Nanobody variants against TusC

The target is sulfurtransferase complex subunit TusC.

Target sequence: MSIAVIQTQNAKHNVAWHGQDMLLALASMDLNPQLILTGGGIELWLNNHDEIRNNRSLQKRYAMLELFDCPAPWINQRELDAVGYDADDFIAEVEILDDDAWQQRLADLTKVLTY

Starting nanobody, numbered sequentially rather than by an antibody scheme: EVQLVESGGGLVQAGGSLRLFCAASGFTSSIDPRAWLRQAPGKRREWVADITIGGRANYADSVKDRFTISRDNAKNTVSLQMNSLKPEDTAIYFCARLDLDPDYDDDDRLSLFLYWGQGTQVTVSS

Predicted complex (target, then binder):
Amino acid sequence: MSIAVIQTQNAKHNVAWHGQDMLLALASMDLNPQLILTGGGIELWLNNHDEIRNNRSLQKRYAMLELFDCPAPWINQRELDAVGYDADDFIAEVEILDDDAWQQRLADLTKVLTY
Amino acid sequence: EVQLVESGGGLVQAGGSLRLFCAASGFTSSIDPRAWLRQAPGKRREWVADITIGGRANYADSVKDRFTISRDNAKNTVSLQMNSLKPEDTAIYFCARLDLDPDYDDDDRLSLFLYWGQGTQVTVSS
């Protein structure tokens, strides 16, 4: 079973925090969830784009994925090129997928939760 | 309801070695990230090392190359091999689990972990 959480909004939106909660819950259950960043969600991984609510840092909580050995998030190459970011702009590793790999990886997923 | 029990502490001369053990008990045998924390008398608690569910380790600079954290997932135990011990390693050592929703607002690695046990005393004499 392969489960993904798609983040579409930046940290100023409540759904981004709900998606993070779901991702970490899945990771803690040893389900090895795949994070996928699209649209505004790409900003969740950018340097200097952290958001802090109720004594919690959104980006520091994402650091927990390393402790669960979760895979690096996917970002579509075409979308990344449109916004002009590169690897040095991110807080951690990403897996950049061209359109063919993107469609294949999405088609192989068993369950997708979008936020 | 998983309880973590620390053991293996003791008195050792500087330059000596000790191995600490952290066993999980309770009804679940889930594999989770684990850490060792320590607190010396009169000092703040500090993060020492942690280990991912897949066995990758991270260390504080003060113990790097002297301490080795490892895990045995079949027994759900984590251990800390401590070599070349120094008097400044004297502390109570605690085994800790990841806190998925930490209340702390600082961003050091210590704040990611919760501990519940009494710890195990390590005393390094000169």

All structures and binding outcomes here are computed, and none has been tested by experiment.

1. The first change is I53N, in the binder's CDR2. According to the prediction, this variant binds worse than its parent, the best design so far. Isoleucine rests against target F68 and D69, and its backbone hydrogen-bonds to that of target L67. The asparagine variant has no reliable pose, but a polar amide plausibly suits F68 less well.

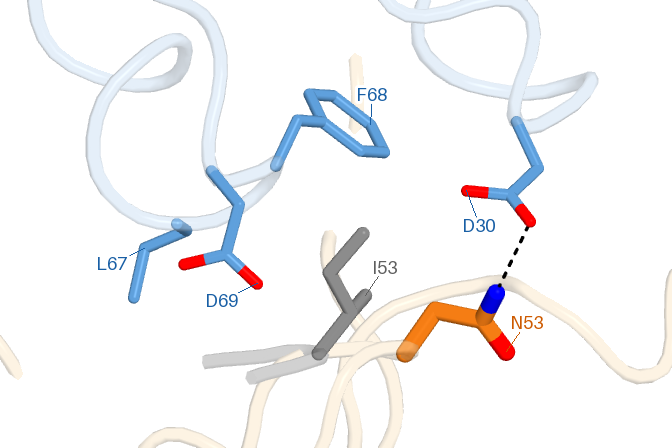
I53N, with the old side chain in gray, the new one in orange, and target D30, L67, F68 and D69 in blue. These views use one predicted model apiece and draw its polar contacts as dashes; the text goes by what most predictions agree on, which may be fewer bonds.

2. Versus the parent, D101P in CDR3 is predicted to bind far worse. The aspartate lies against target R56 and forms a salt bridge with it, whereas the proline variant cannot be placed with confidence. Proline removes the charge and constrains the backbone, and either could matter.

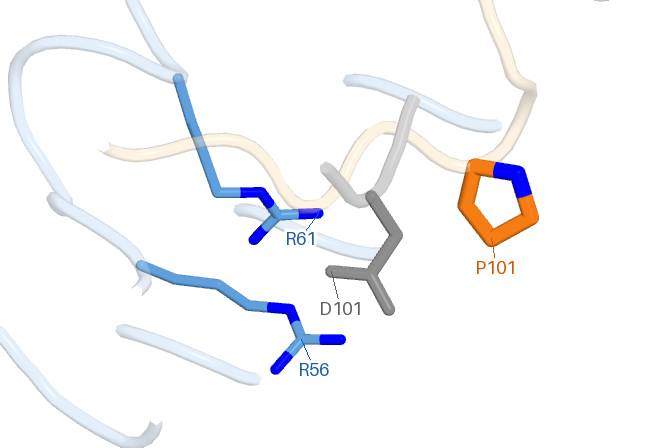
D101P laid onto the parent's pose, beside target R56 and R61.

3. According to the structural model, G54R in CDR2 increases binding. Glycine offers only a backbone hydrogen bond to target D69. Arginine keeps it, packs against D69 and forms a salt bridge with target D30, so a positive side chain appears to suit this acidic patch. Elsewhere, binder D103 gains a backbone hydrogen bond to target K60. This variant becomes the parent.

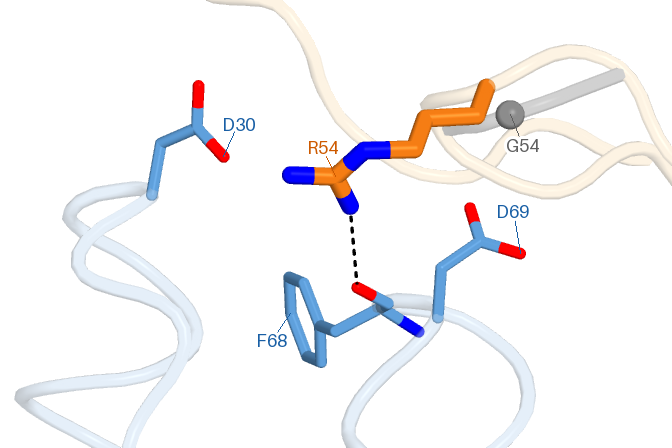
G54R with target D30, F68 and D69.

4. With L110A in CDR3, predicted binding stays about where it was. Neither leucine nor alanine keeps in contact with the target, which probably explains why trimming the side chain matters so little. The parent keeps L110.

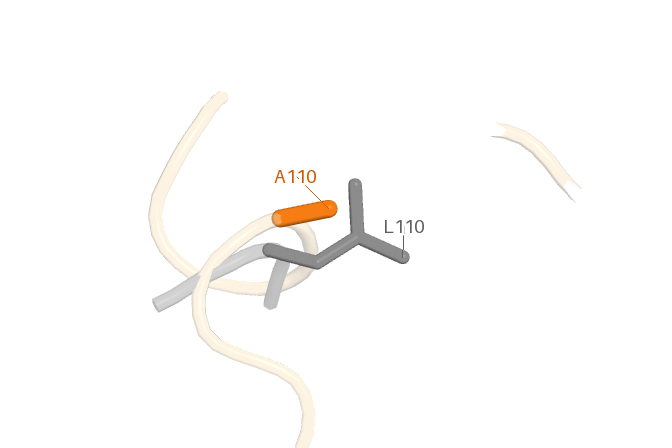
L110A, with no target residue near enough to draw.

5. In the T52I+N58H+D101Y variant, the binder's modelled hold is far weaker. In the parent, T52 touches target L67 and hydrogen-bonds to D69, N58 grazes target E66, and D101 pairs with target R56 and R61. No trustworthy pose emerges for the variant. Losing the hydroxyl or the charge could be costly, but the changes cannot be judged separately.

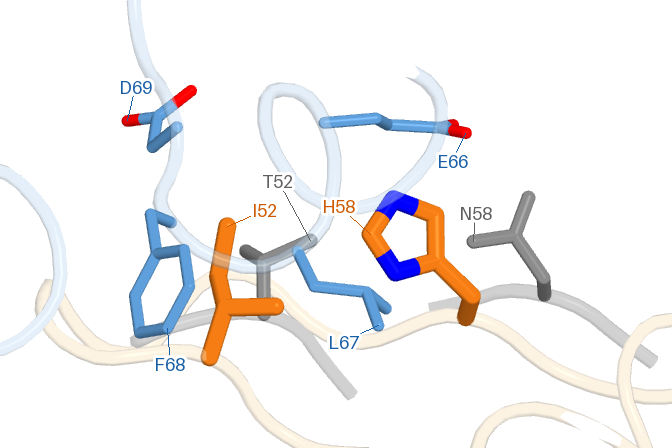
T52I+N58H with target E66, L67, F68 and D69.

6. According to the prediction, the CDR3 variant D99K binds worse than the parent. Both residues only brush target M64, so direct contacts do not explain the result. Backbone hydrogen bonds shift: binder L100 loses one to target R61, and binder D106 gains one to target K60. A positive charge may be unwelcome in a loop facing these basic residues.

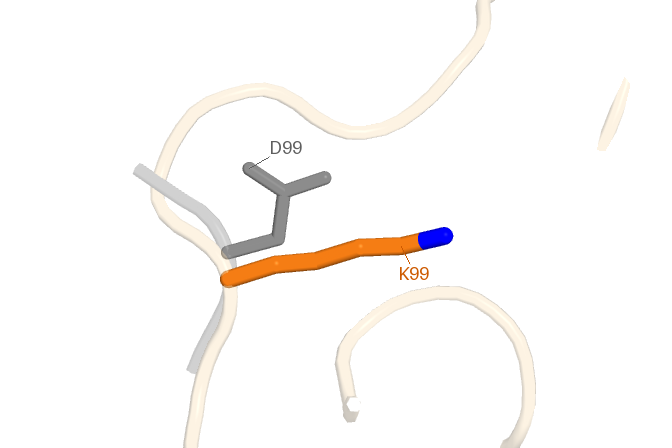
D99K, with no target residue close enough to show.

7. Versus the parent, I53R+R54G+Y104L is computed to bind far worse. Binder R53 takes over the salt bridge to target D30 that R54 made, while L104 loses tyrosine's contact with target R56. Undoing the change from step 3 probably explains part of the drop. In this combination, reaching D30 from the neighbouring position is not enough.

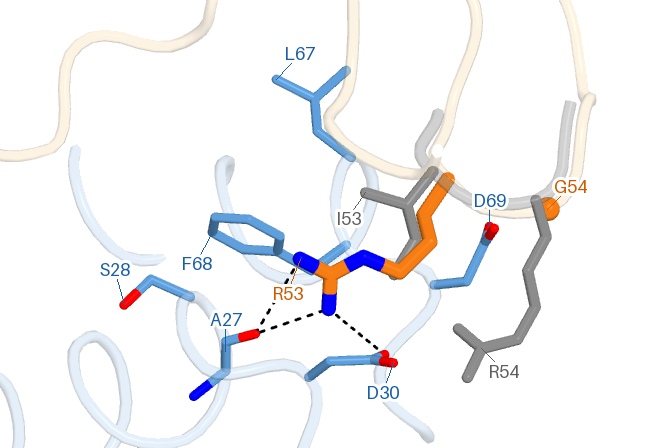
I53R+R54G with target A27, S28, D30, L67, F68 and D69.

8. According to the structural model, L100P in CDR3 leaves binding essentially unaffected. Leucine touches target F68 and makes a backbone hydrogen bond to target R61, while proline merely skims target M64. A new hydrogen bond from binder N58 to target E66 may compensate, or the lost contacts may contribute little. The parent keeps L100.

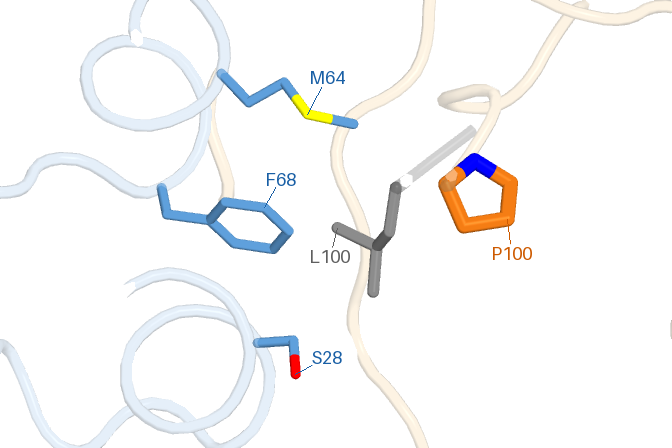
L100P with target S28, M64 and F68.

9. With S111L+L112Q+F113Y in CDR3, predicted binding goes down. Binder position 111 loses its hydrogen bond to target K60, 112 leaves target K60 and M64, and 113 now hardly reaches target L67. More polar residues at 112 and 113 may cover this helix's nonpolar face poorly, although no single change is isolated.

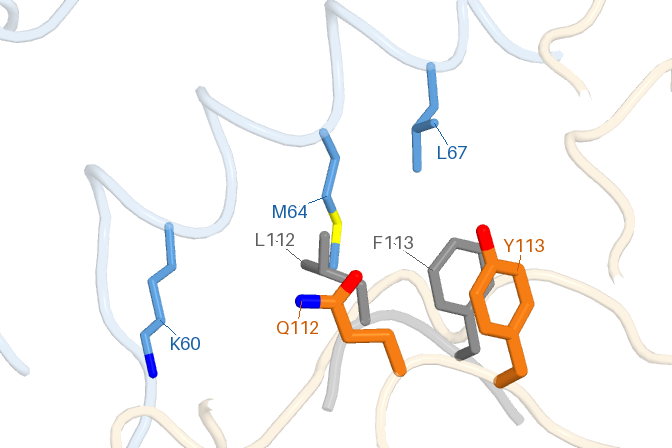
L112Q+F113Y with target K60, M64 and L67.

10. In the D101N+Y104P+R109V variant, the binder's predicted hold is far weaker. The parent has salt bridges from D101 to target R56 and R61 and from R109 to target E66. Its Y104 lies along a target loop, bonding backbone to backbone with N55. The variant finds no dependable pose, perhaps because it gives up both charges and the ring while stiffening CDR3.

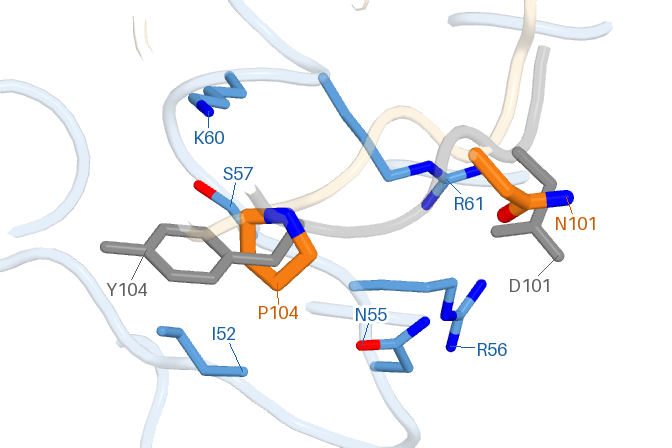
D101N+Y104P with target I52, N55, R56, S57, K60 and R61.

11. According to the prediction, T52S+D101N+Y104F binds better than the parent. Binder S52 keeps the contact with target L67 and the hydrogen bond to D69. N101 replaces the salt bridges to target R56 and R61 with hydrogen bonds. F104 keeps the backbone bond to target N55 but no longer touches target R56. These contacts do not readily explain the gain. All three changes are carried forward.

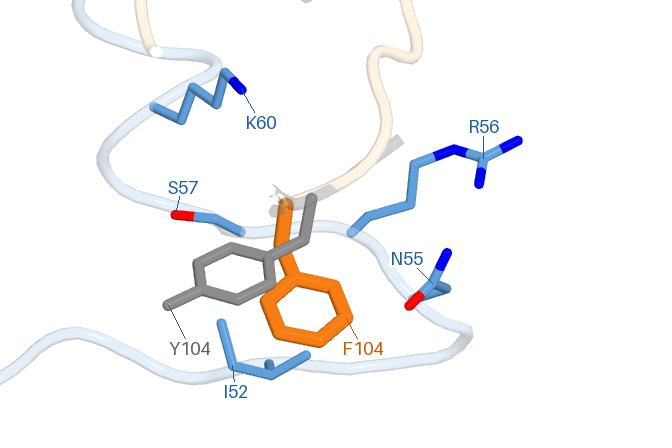
Y104F with target I52, N55, R56, S57 and K60.

12. Versus the new parent, I53V is expected to bind worse. Valine retains the backbone hydrogen bonds to target L67 and D69 and still touches F68, so no lost contact accounts for the decline. Taken with step 1, the result suggests that this site prefers isoleucine's greater nonpolar bulk.

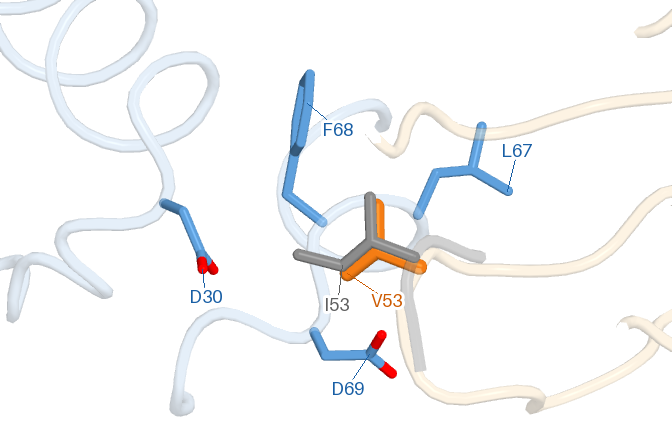
I53V with target D30, L67, F68 and D69.

13. According to the structural model, N101D increases binding. Aspartate trades asparagine's hydrogen bonds for a salt bridge with target R56. Binder F104 also shifts from target I52 to K60 and R61, and binder D108 pairs with target K60. Negative charge seems preferred here, so the gain in step 11 probably comes from T52S, Y104F or both. This variant becomes the parent.

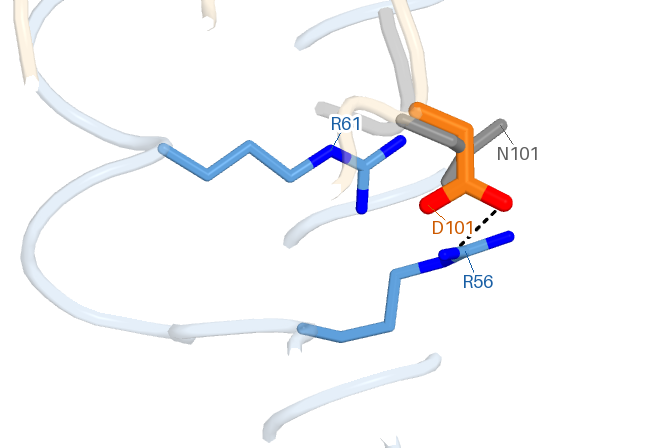
N101D with target R56 and R61.

14. With S52T+I53V+F104L, computed binding goes down sharply. Binder positions 52 and 53 keep their contacts, but L104 lacks phenylalanine's backbone bond to target N55 and its packing against K60 and R61. Binder D108 and L112 lose target K60 and M64, respectively. New salt bridges from binder R56 to target E66 and D69 do not make up the difference. I53V is unfavorable alone, and a less well seated CDR3 may add to the cost.

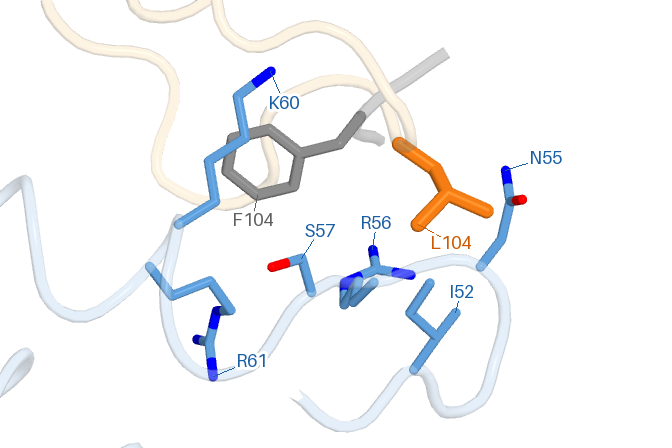
F104L with target I52, N55, R56, S57, K60 and R61.

15. In the D101S variant, the binder's modelled hold is weaker. The salt bridge to target R56 disappears, and the small, neutral serine makes only glancing contact with target R56 and R61. This again points to a preference for negative charge, and the parent keeps D101.

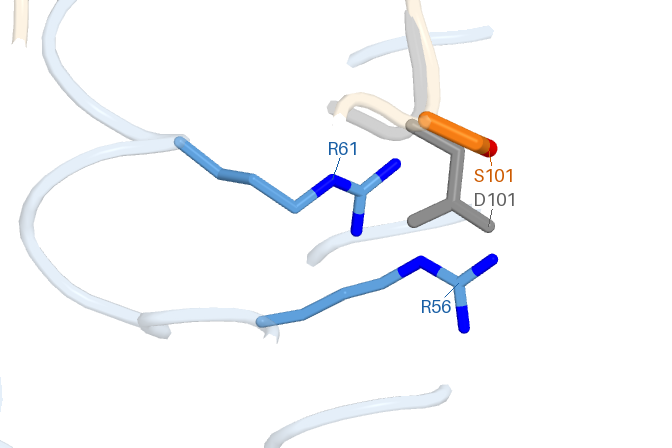
D101S with target R56 and R61.

The best design overall comes from step 13. It carries T52S+G54R+Y104F relative to the start and is predicted to bind far better, with a confidently modelled interface.

Final sequence: EVQLVESGGGLVQAGGSLRLFCAASGFTSSIDPRAWLRQAPGKRREWVADISIRGRANYADSVKDRFTISRDNAKNTVSLQMNSLKPEDTAIYFCARLDLDPDFDDDDRLSLFLYWGQGTQVTVSS

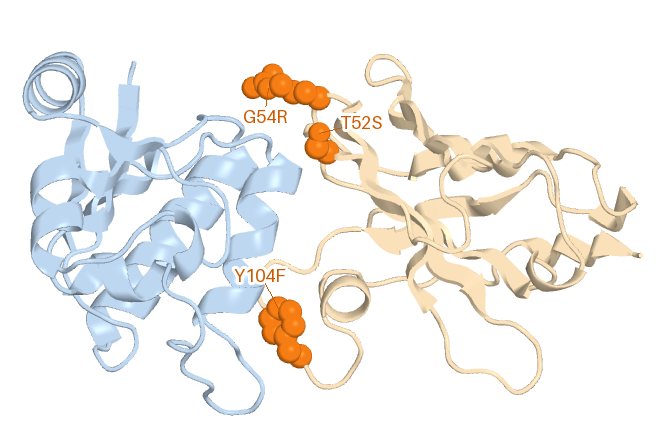
The final complex, with the target in pale blue, the binder in pale orange and the side chains that differ from the start as orange spheres.

The predictions favor a binder that covers the target's nonpolar M64, L67 and F68 and matches the charges on either side. Binder P33, I53, L98, L112 and F113 supply much of that cover, with isoleucine the best residue tried at 53. On the acidic side, the favored design has arginine at 54 to reach target D30 and a small hydroxyl side chain at 52 to bond with target D69. On the basic side, it has aspartate at 101 facing target R56 and an aromatic ring at 104, though position 104 is only ever changed alongside others.

The predictions argue against a smaller or polar residue at binder position 53, a neutral residue and especially proline at 101, and lysine at 99. They are largely indifferent to L100P and L110A.